# A minibinder for an XRE-family regulator: the helices and the loop between them

A tyrosine sits in a short loop of our target, offering a flat aromatic ring tipped with a hydroxyl. The protein is a putative transcriptional regulator of the XRE family from Micrococcales, and the sequence may cover just one domain of it.

Target: MAQFWQVTYTWRLREVMAANGMYATSDIIGHLAEHGITMSTSQAHRLVTGTPDRLNLTVLAALCHILGVTTDELIDTNTHLVGVKPRAIGDTERHPRRARNGPVIRPVRAVITPPPGADDQ

Starting binder, 94 residues: SNEYEFLENIDLSEIFDEVMEGINDENADYVYDVFVDYAKLWILTGLGEDKIVEHGVKELREGLGEAAEEKIEKYKRNFRRFLREVKRALRELQ

This is the structural model for those sequences.
Amino acid sequence: MAQFWQVTYTWRLREVMAANGMYATSDIIGHLAEHGITMSTSQAHRLVTGTPDRLNLTVLAALCHILGVTTDELIDTNTHLVGVKPRAIGDTERHPRRARNGPVIRPVRAVITPPPGADDQ
Amino acid sequence: SNEYEFLENIDLSEIFDEVMEGINDENADYVYDVFVDYAKLWILTGLGEDKIVEHGVKELREGLGEAAEEKIEKYKRNFRRFLREVKRALRELQ
């Protein structure tokens, strides 16, 4: 029995900010500054719109205080057990078609100005 | 899940390329990120289109600075088209 745990998460900062009337990504900057955290507009945009795979815990704590929420309201986790897929009698495993065949068209970057959150973060 | 999750089933980059008419813009990656973010906010909040456009244009100005001022009205027009195409695509998924 081959099993492993899969962990995923959703970063809900944009949604929680909107519930607090903060619609622009930069609306959090002044609040963070009041908590001793300096953040540029580019940094705020990436924090709010991205899905961070690393996060300073002090920033997380400040966000919770600013927005009146707990950590689990900002980071919605999902953990589930994944096993070896049973093979259908006489059949091979089917491929997920949608994930592989969608058009992957994105604007070509031709600028010197670094866009926030366009690439690996 | 909700309608916000249905955005994953829409080819947002295809819609973006359509409203920009395939024009290579030096700021295209950043403009795309803003368009998508505010479209998601619009679906999430149900705010009026004009209010979402106002916030998105403000963010474009803040992120691009004076270099974008000659293009801001074009971005605003294309942003409205983007938002409307996203809503149309969501209706078709229902």

Nothing here is tested at the bench: every structure and every effect on binding is a model's prediction.

A script chooses the edits. Each variant is built on, and compared with, the best design so far, which I call the reference. The first reference is the starting binder, which the model cannot place on the target with confidence. Edited residues always belong to the binder.

## The binder's central loop and neighboring helices

Does glutamine in place of Glu26 leave the binder's affinity intact?

Prediction: Yes, modelled affinity is about the same. The edit removes a negative charge from a loop while keeping the side chain's size. Neither version has a dependable docking position, and the reference stays.

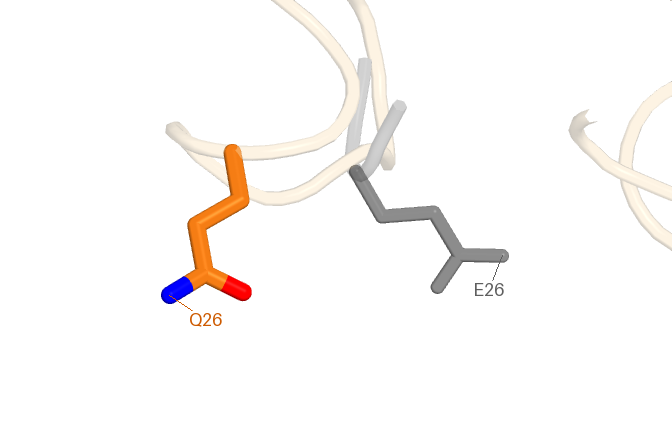
Glutamine in place of Glu26, with the old side chain gray and the new one orange; target residues, blue in these close-ups, are too distant to appear. Here and below, any dashes link polar atoms that lie close in one sampled model; the text counts only contacts that most of the models share.

Would dropping the variant with histidine in place of Asn27 and leucine in place of Ala28 mean missing a better binder?

Prediction: No, it is expected to bind about the same. These edits add bulk where the loop meets helix 3, but the binder's placement remains uncertain. Neither is kept.

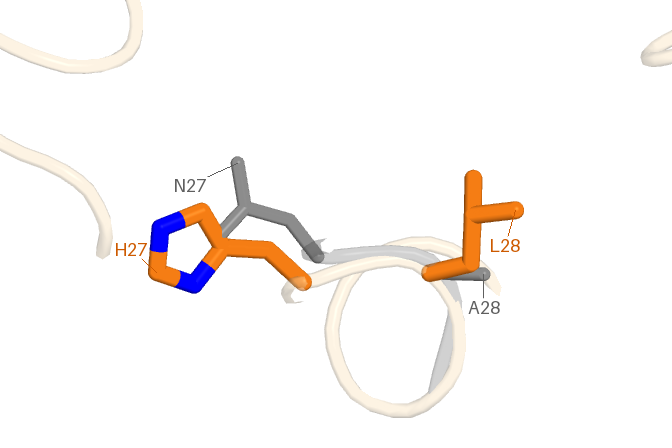
Histidine in place of Asn27 and leucine in place of Ala28, with no target residue near enough to draw.

Could leucine in place of Asp29, together with glycine in place of Leu44, weaken the interaction?

Prediction: Yes, it likely weakens it, so both are discarded. Both sit in helix 3. Glycine removes a hydrophobic side chain and tends to destabilize helices, but without reliable contacts or separate variants I can't blame either edit.

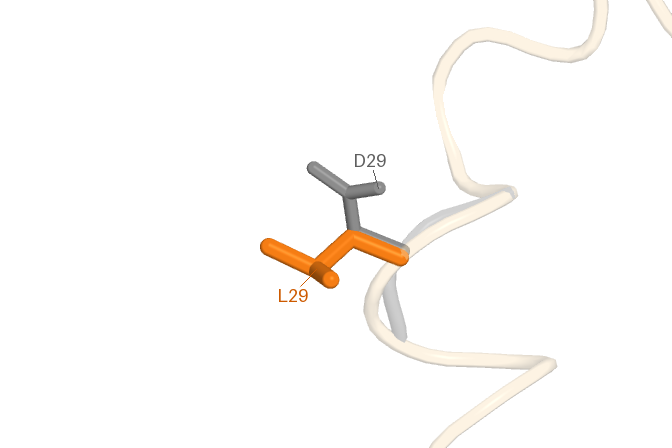
Leucine in place of Asp29, old binder overlaid on the new pose, with no target residue nearby.

Does affinity survive glutamine in place of Glu59 plus tyrosine in place of Glu62?

Prediction: No, computed affinity drops, and the reference stands. Helix 4 gives up two acidic side chains and gains a bulky ring. The docking is too uncertain to say which change matters.

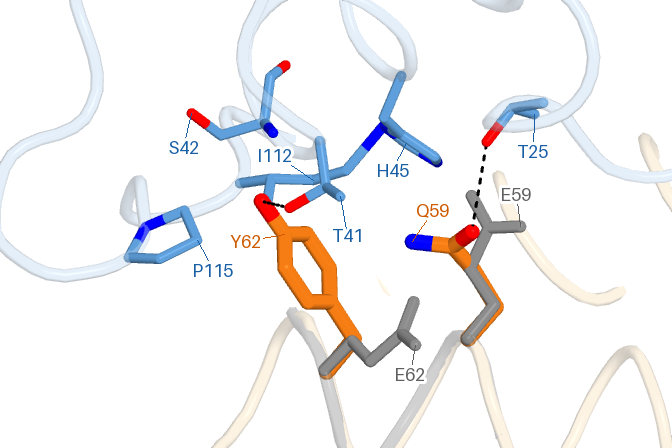
Glutamine in place of Glu59 and tyrosine in place of Glu62, near target Thr25, Thr41, Ser42 and His45.

If we skip serine in place of Asn27 with glutamine in place of Glu62, do we miss a better binder?

Prediction: No, skip it; predicted binding declines. The loop residue shrinks and helix 4 loses a charge. As in the previous variant, replacing Glu62 accompanies a loss, though neither variant isolates it.

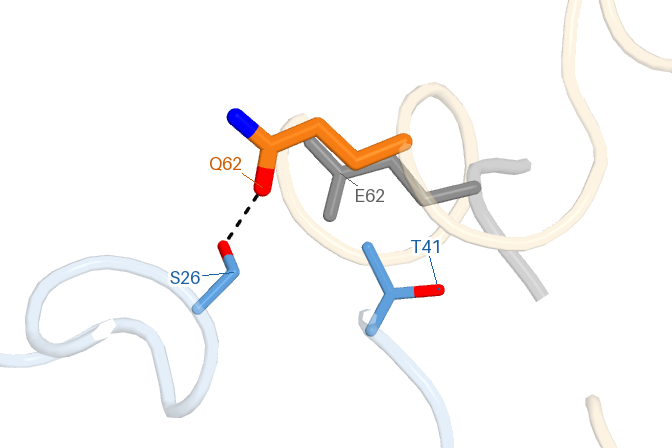
Glutamine in place of Glu62, with target Ser26 and Thr41.

Could leucine in place of Ser13 and tryptophan in place of Asp33 loosen the complex?

Prediction: Yes, the model expects weaker binding. Small polar residues in helices 2 and 3 become larger hydrophobic ones, yet the binder still finds no convincing place on the target. Both edits are left behind.

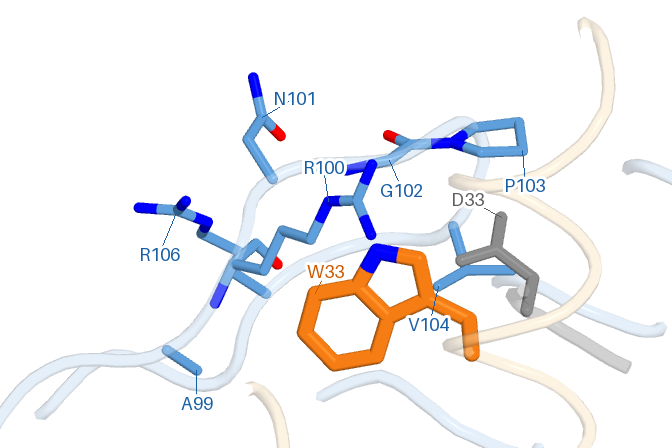
Tryptophan in place of Asp33, beside target residues including Arg100, Pro103, Val104 and Arg106.

## Helix 3 and the loops at either end

Does methionine in place of Glu26 preserve affinity?

Prediction: Yes, affinity is expected to hold about level. This loop position tolerates a flexible nonpolar chain much as it does glutamine. No trustworthy interface emerges, and the reference is unchanged.

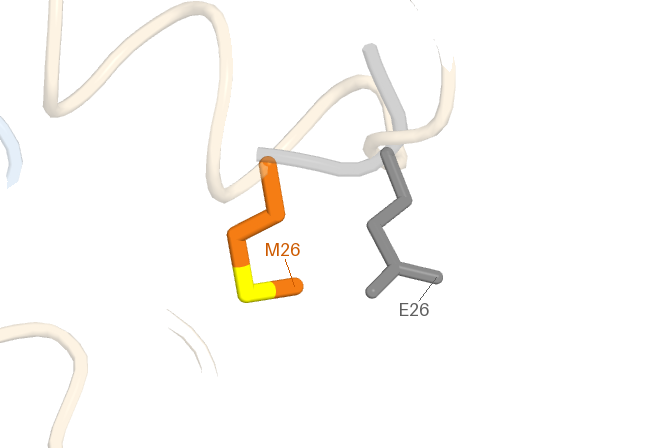
Methionine in place of Glu26, with no target residue in drawing range.

Would setting aside glutamate in place of Asp37 cost us a better binder?

Prediction: No, set it aside; modelled binding declines. This helix 3 edit keeps the charge and lengthens the side chain by one carbon. Reach may therefore matter here, though neither model is firm enough to show why.

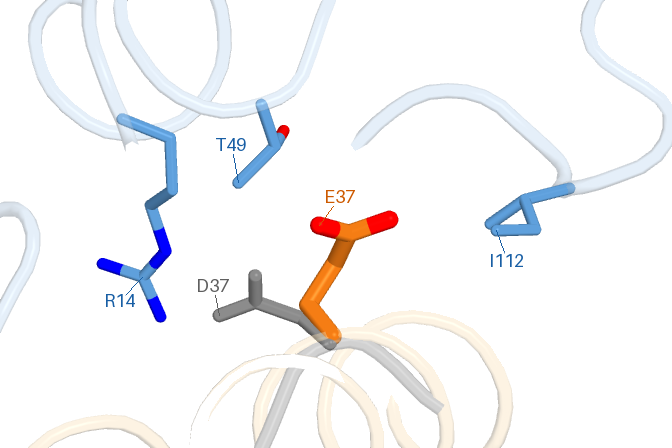
Glutamate in place of Asp37, near target Arg14, Thr49 and Ile112.

Could valine in place of Leu47 weaken the interaction?

Prediction: Yes, it likely does, and leucine stays. Position 47 lies in the loop after helix 3. Valine is hydrophobic too, but shorter and branched closer to the backbone. Lost reach is a plausible cause, although the docking remains unresolved.

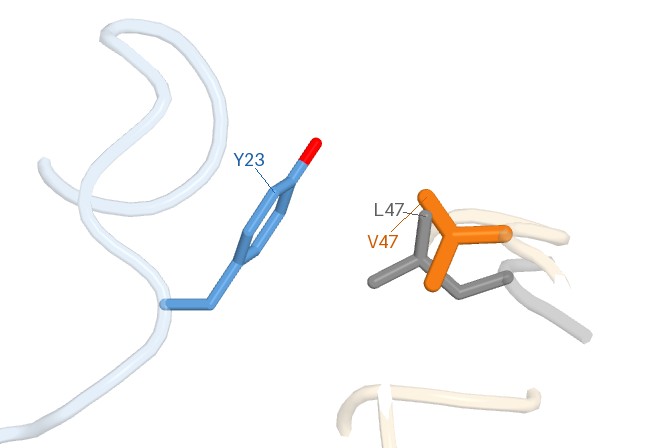
Valine in place of Leu47, with target Tyr23.

Is affinity intact with glutamate in place of Asp29?

Prediction: Yes, computed affinity hardly moves. The same lengthening that hurts at position 37 makes little difference earlier in helix 3. The binder still has no settled position, and the edit is not adopted.

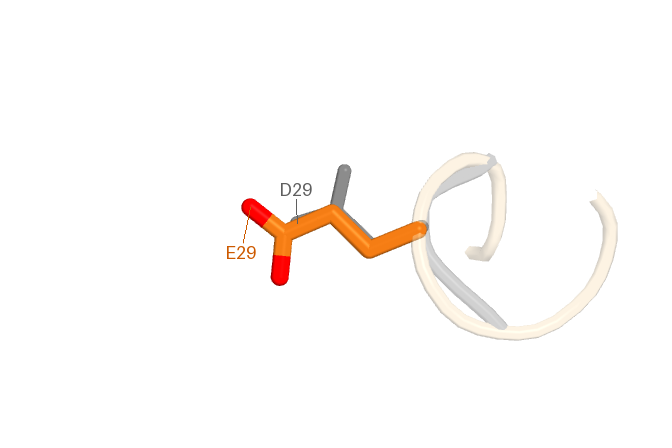
Glutamate in place of Asp29, with no target residue close enough to show.

Would leaving out phenylalanine in place of Glu26 mean overlooking a better binder?

Prediction: No, leave it out; binding is predicted to decline. Glutamine and methionine are tolerated here, so losing the charge is an unlikely explanation. The loop may accommodate a rigid ring less easily, but no dependable contacts support that guess.

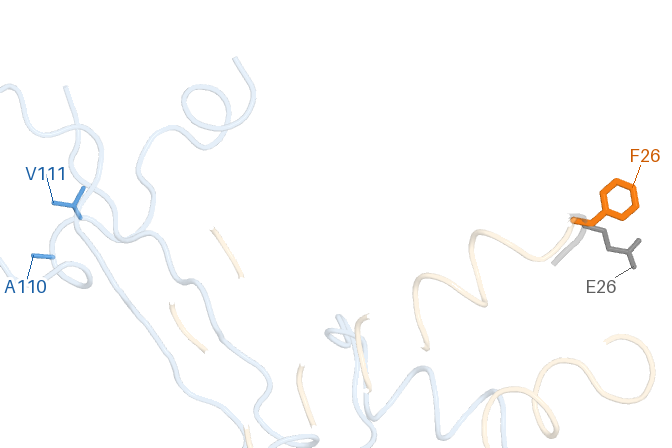
Phenylalanine in place of Glu26, near target Ala110 and Val111.

Could glutamine in place of Leu41 weaken the hold on the target?

Prediction: Yes, a weaker interaction is expected, so leucine remains. Helix 3 trades a hydrophobic side chain for an amide, which is costly to bury without hydrogen-bond partners. With the placement uncertain, that explanation is only an inference.

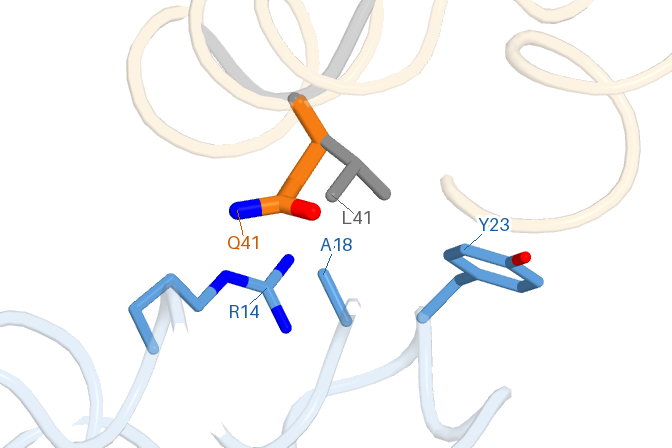
Glutamine in place of Leu41, with target Arg14, Ala18 and Tyr23.

## Helix 4 and the surrounding face

Does phenylalanine in place of His55 leave affinity intact?

Prediction: Predicted affinity actually increases, and this variant becomes the reference. Where histidine has no reliable partner, the model now places the binder confidently, with Phe55 of helix 4 resting against the target's loop tyrosine, Tyr23. A nonpolar side chain probably suits the face of that ring better than a polar imidazole does.

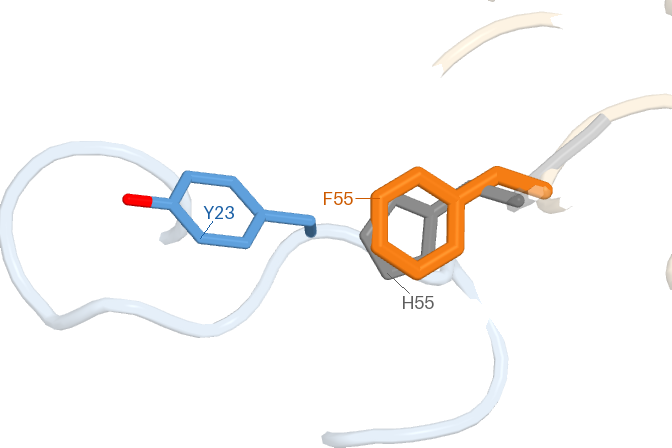
Phenylalanine in place of His55, beside target Tyr23.

Would passing over serine in place of Tyr4 with tyrosine in place of Glu62 mean missing a better binder?

Prediction: No, pass it over; expected binding declines. In the reference, Tyr4 of helix 1 grazes target Glu15, and Glu62 just reaches target Ser26. After the edits, the docking is uncertain again. Such light contacts don't readily explain the loss, and either edit could be responsible.

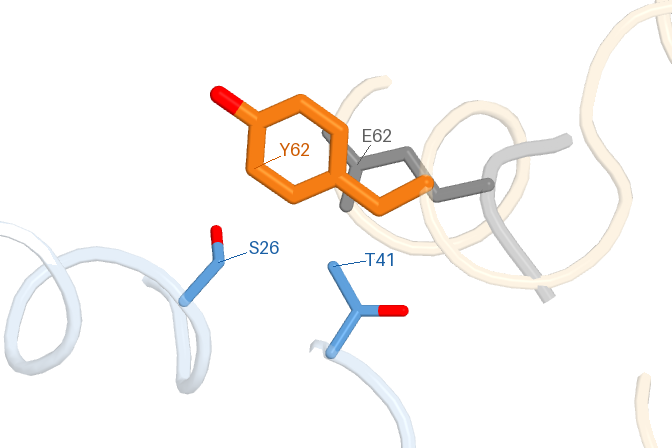
Tyrosine in place of Glu62, with target Ser26 and Thr41.

Could glutamine in place of Asp37, combined with valine in place of Leu47, weaken the interaction?

Prediction: Yes, modelled binding is far weaker, and both edits are rejected. In the reference, Asp37 forms a salt bridge with target Arg14 and leans on target Thr49, while Leu47 nestles against target Tyr23. The variant loses its well-defined placement.

Glutamine cannot supply the charge for a salt bridge, and valine may fall short of the ring. Valine already fares worse alone in the starting binder, so I can't assign this loss solely to position 37.

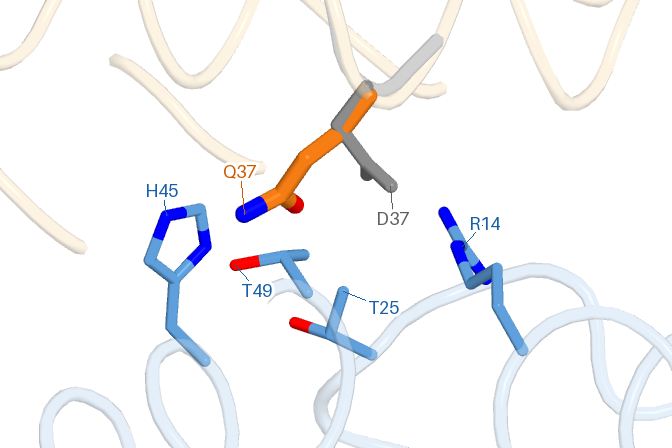
Glutamine in place of Asp37, overlaid on the earlier pose, with target Arg14, Thr25, His45 and Thr49.

## The rim of the interface and beyond

Does affinity hold with leucine in place of Phe6 and serine in place of Val34?

Prediction: Computed affinity rises by a large margin, making this the new reference. Position 6, in helix 1, has no lasting target contact before or after. Position 34, in helix 3, only brushes target His45 with either side chain.

The changes appear elsewhere as the binder shifts. Its Tyr4 now lies against target Glu15 and hydrogen-bonds to it, and its Tyr30 gains a hydrogen bond to target His45. Smaller side chains may let the helices settle differently, but the two edits share the credit.

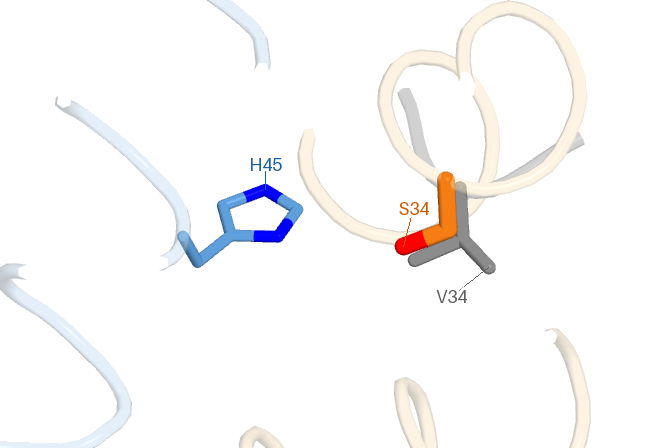
Serine in place of Val34, next to target His45.

Would dropping lysine in place of Glu70 mean missing a better binder?

Prediction: No, drop this variant; predicted binding declines. The edit reverses a charge in helix 5, where neither residue keeps in contact with the target. Even so, Tyr4 loses its packing and hydrogen bond with target Glu15, and Tyr30 loses its hydrogen bond to target His45. The effect seems indirect, and the contacts don't reveal its route.

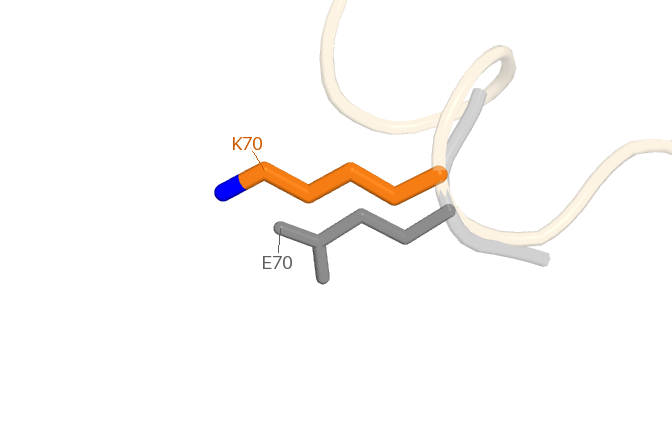
Lysine in place of Glu70, with no target residue close enough to draw.

Could leucine in place of Phe55, along with lysine in place of Glu70, weaken the interaction?

Prediction: Unlikely; it should strengthen it, and both edits enter the reference. Phe55 touches target Tyr23 and Ala24, whereas Leu55 touches only Tyr23, and the binder shifts again. Lys70 still has no steady partner on the target.

Since lysine alone fares worse, leucine is the likelier contributor, but it is never tried alone and the edits may depend on each other. Position 55 seems to need a nonpolar surface, which does not have to be aromatic.

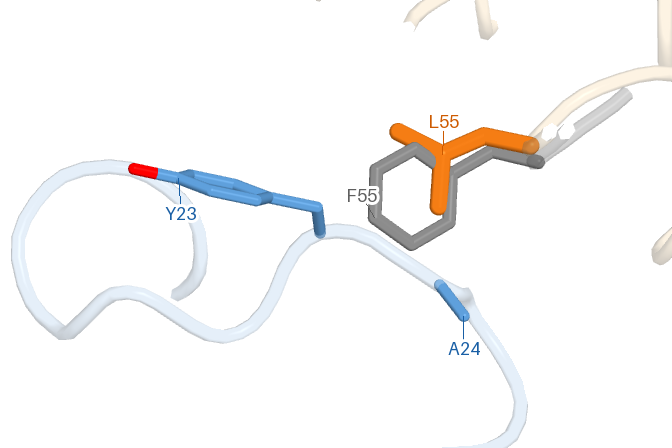
Leucine in place of Phe55, with target Tyr23 and Ala24.

Does alanine in place of Tyr4 leave affinity intact?

Prediction: No, modelled affinity drops, so tyrosine stays. Its ring lies along target Glu15 and it forms a hydrogen bond to that residue, while alanine's methyl group makes no lasting contact. Binder Lys58 picks up a contact with target Ala24, which apparently does not compensate.

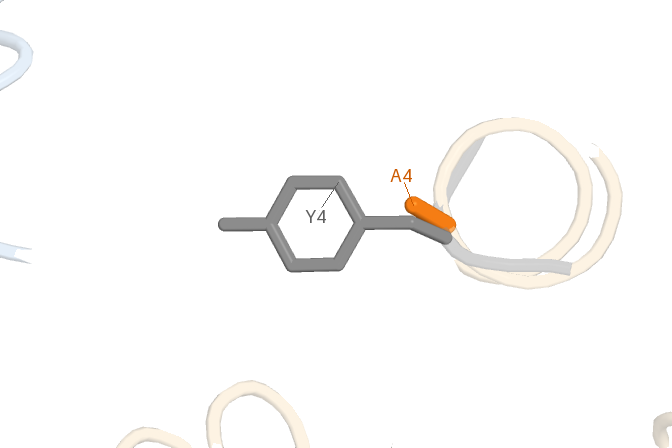
Alanine in place of Tyr4, old binder overlaid on the new pose, with no target residue near enough to show.

## What this target wants

The best design overall carries leucine in place of Phe6, serine in place of Val34, leucine in place of His55 and lysine in place of Glu70. It is predicted to bind far better than the starting binder, with a confidently modelled interface.

Final binder: SNEYELLENIDLSEIFDEVMEGINDENADYVYDSFVDYAKLWILTGLGEDKIVELGVKELREGLGEAAEKKIEKYKRNFRRFLREVKRALRELQ

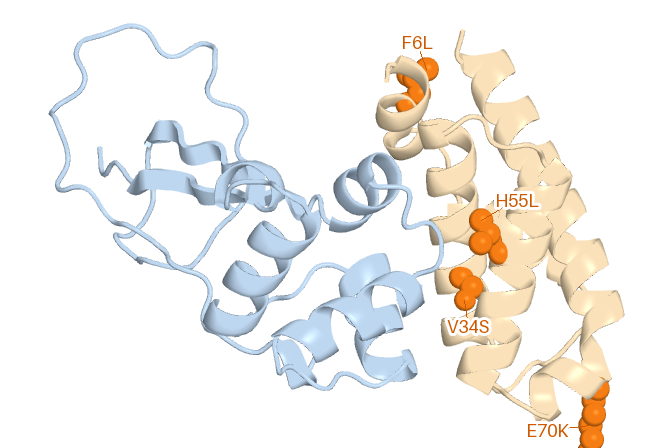
The final complex, with the target pale blue, the binder pale orange and side chains that differ from the start as orange spheres.

The predictions favor nonpolar side chains around target Tyr23. Binder Leu41, Leu47 and Leu55 all meet it, and Leu41 also contacts target Arg14. They favor aspartate at binder position 37, pairing with Arg14 and touching Thr49, and tyrosine at position 4, which works on target Glu15 with Leu44 alongside.

Aromatic and acidic residues complete the modelled interface. Binder Tyr30 rests on target His45, while Tyr38 covers Ala24 and Thr25 and hydrogen-bonds to the Thr25 backbone. Binder Glu59 hydrogen-bonds to target Thr25 and His45, and Glu62 to Ser26. None of these four is edited alone, so their individual importance is less certain.

The predictions argue against polar residues at binder positions 41 and 55, valine at 47, glutamate at 37 and a small side chain at 4. They also favor judging edits in context, since changes with little or no target contact can accompany a different fit across the interface.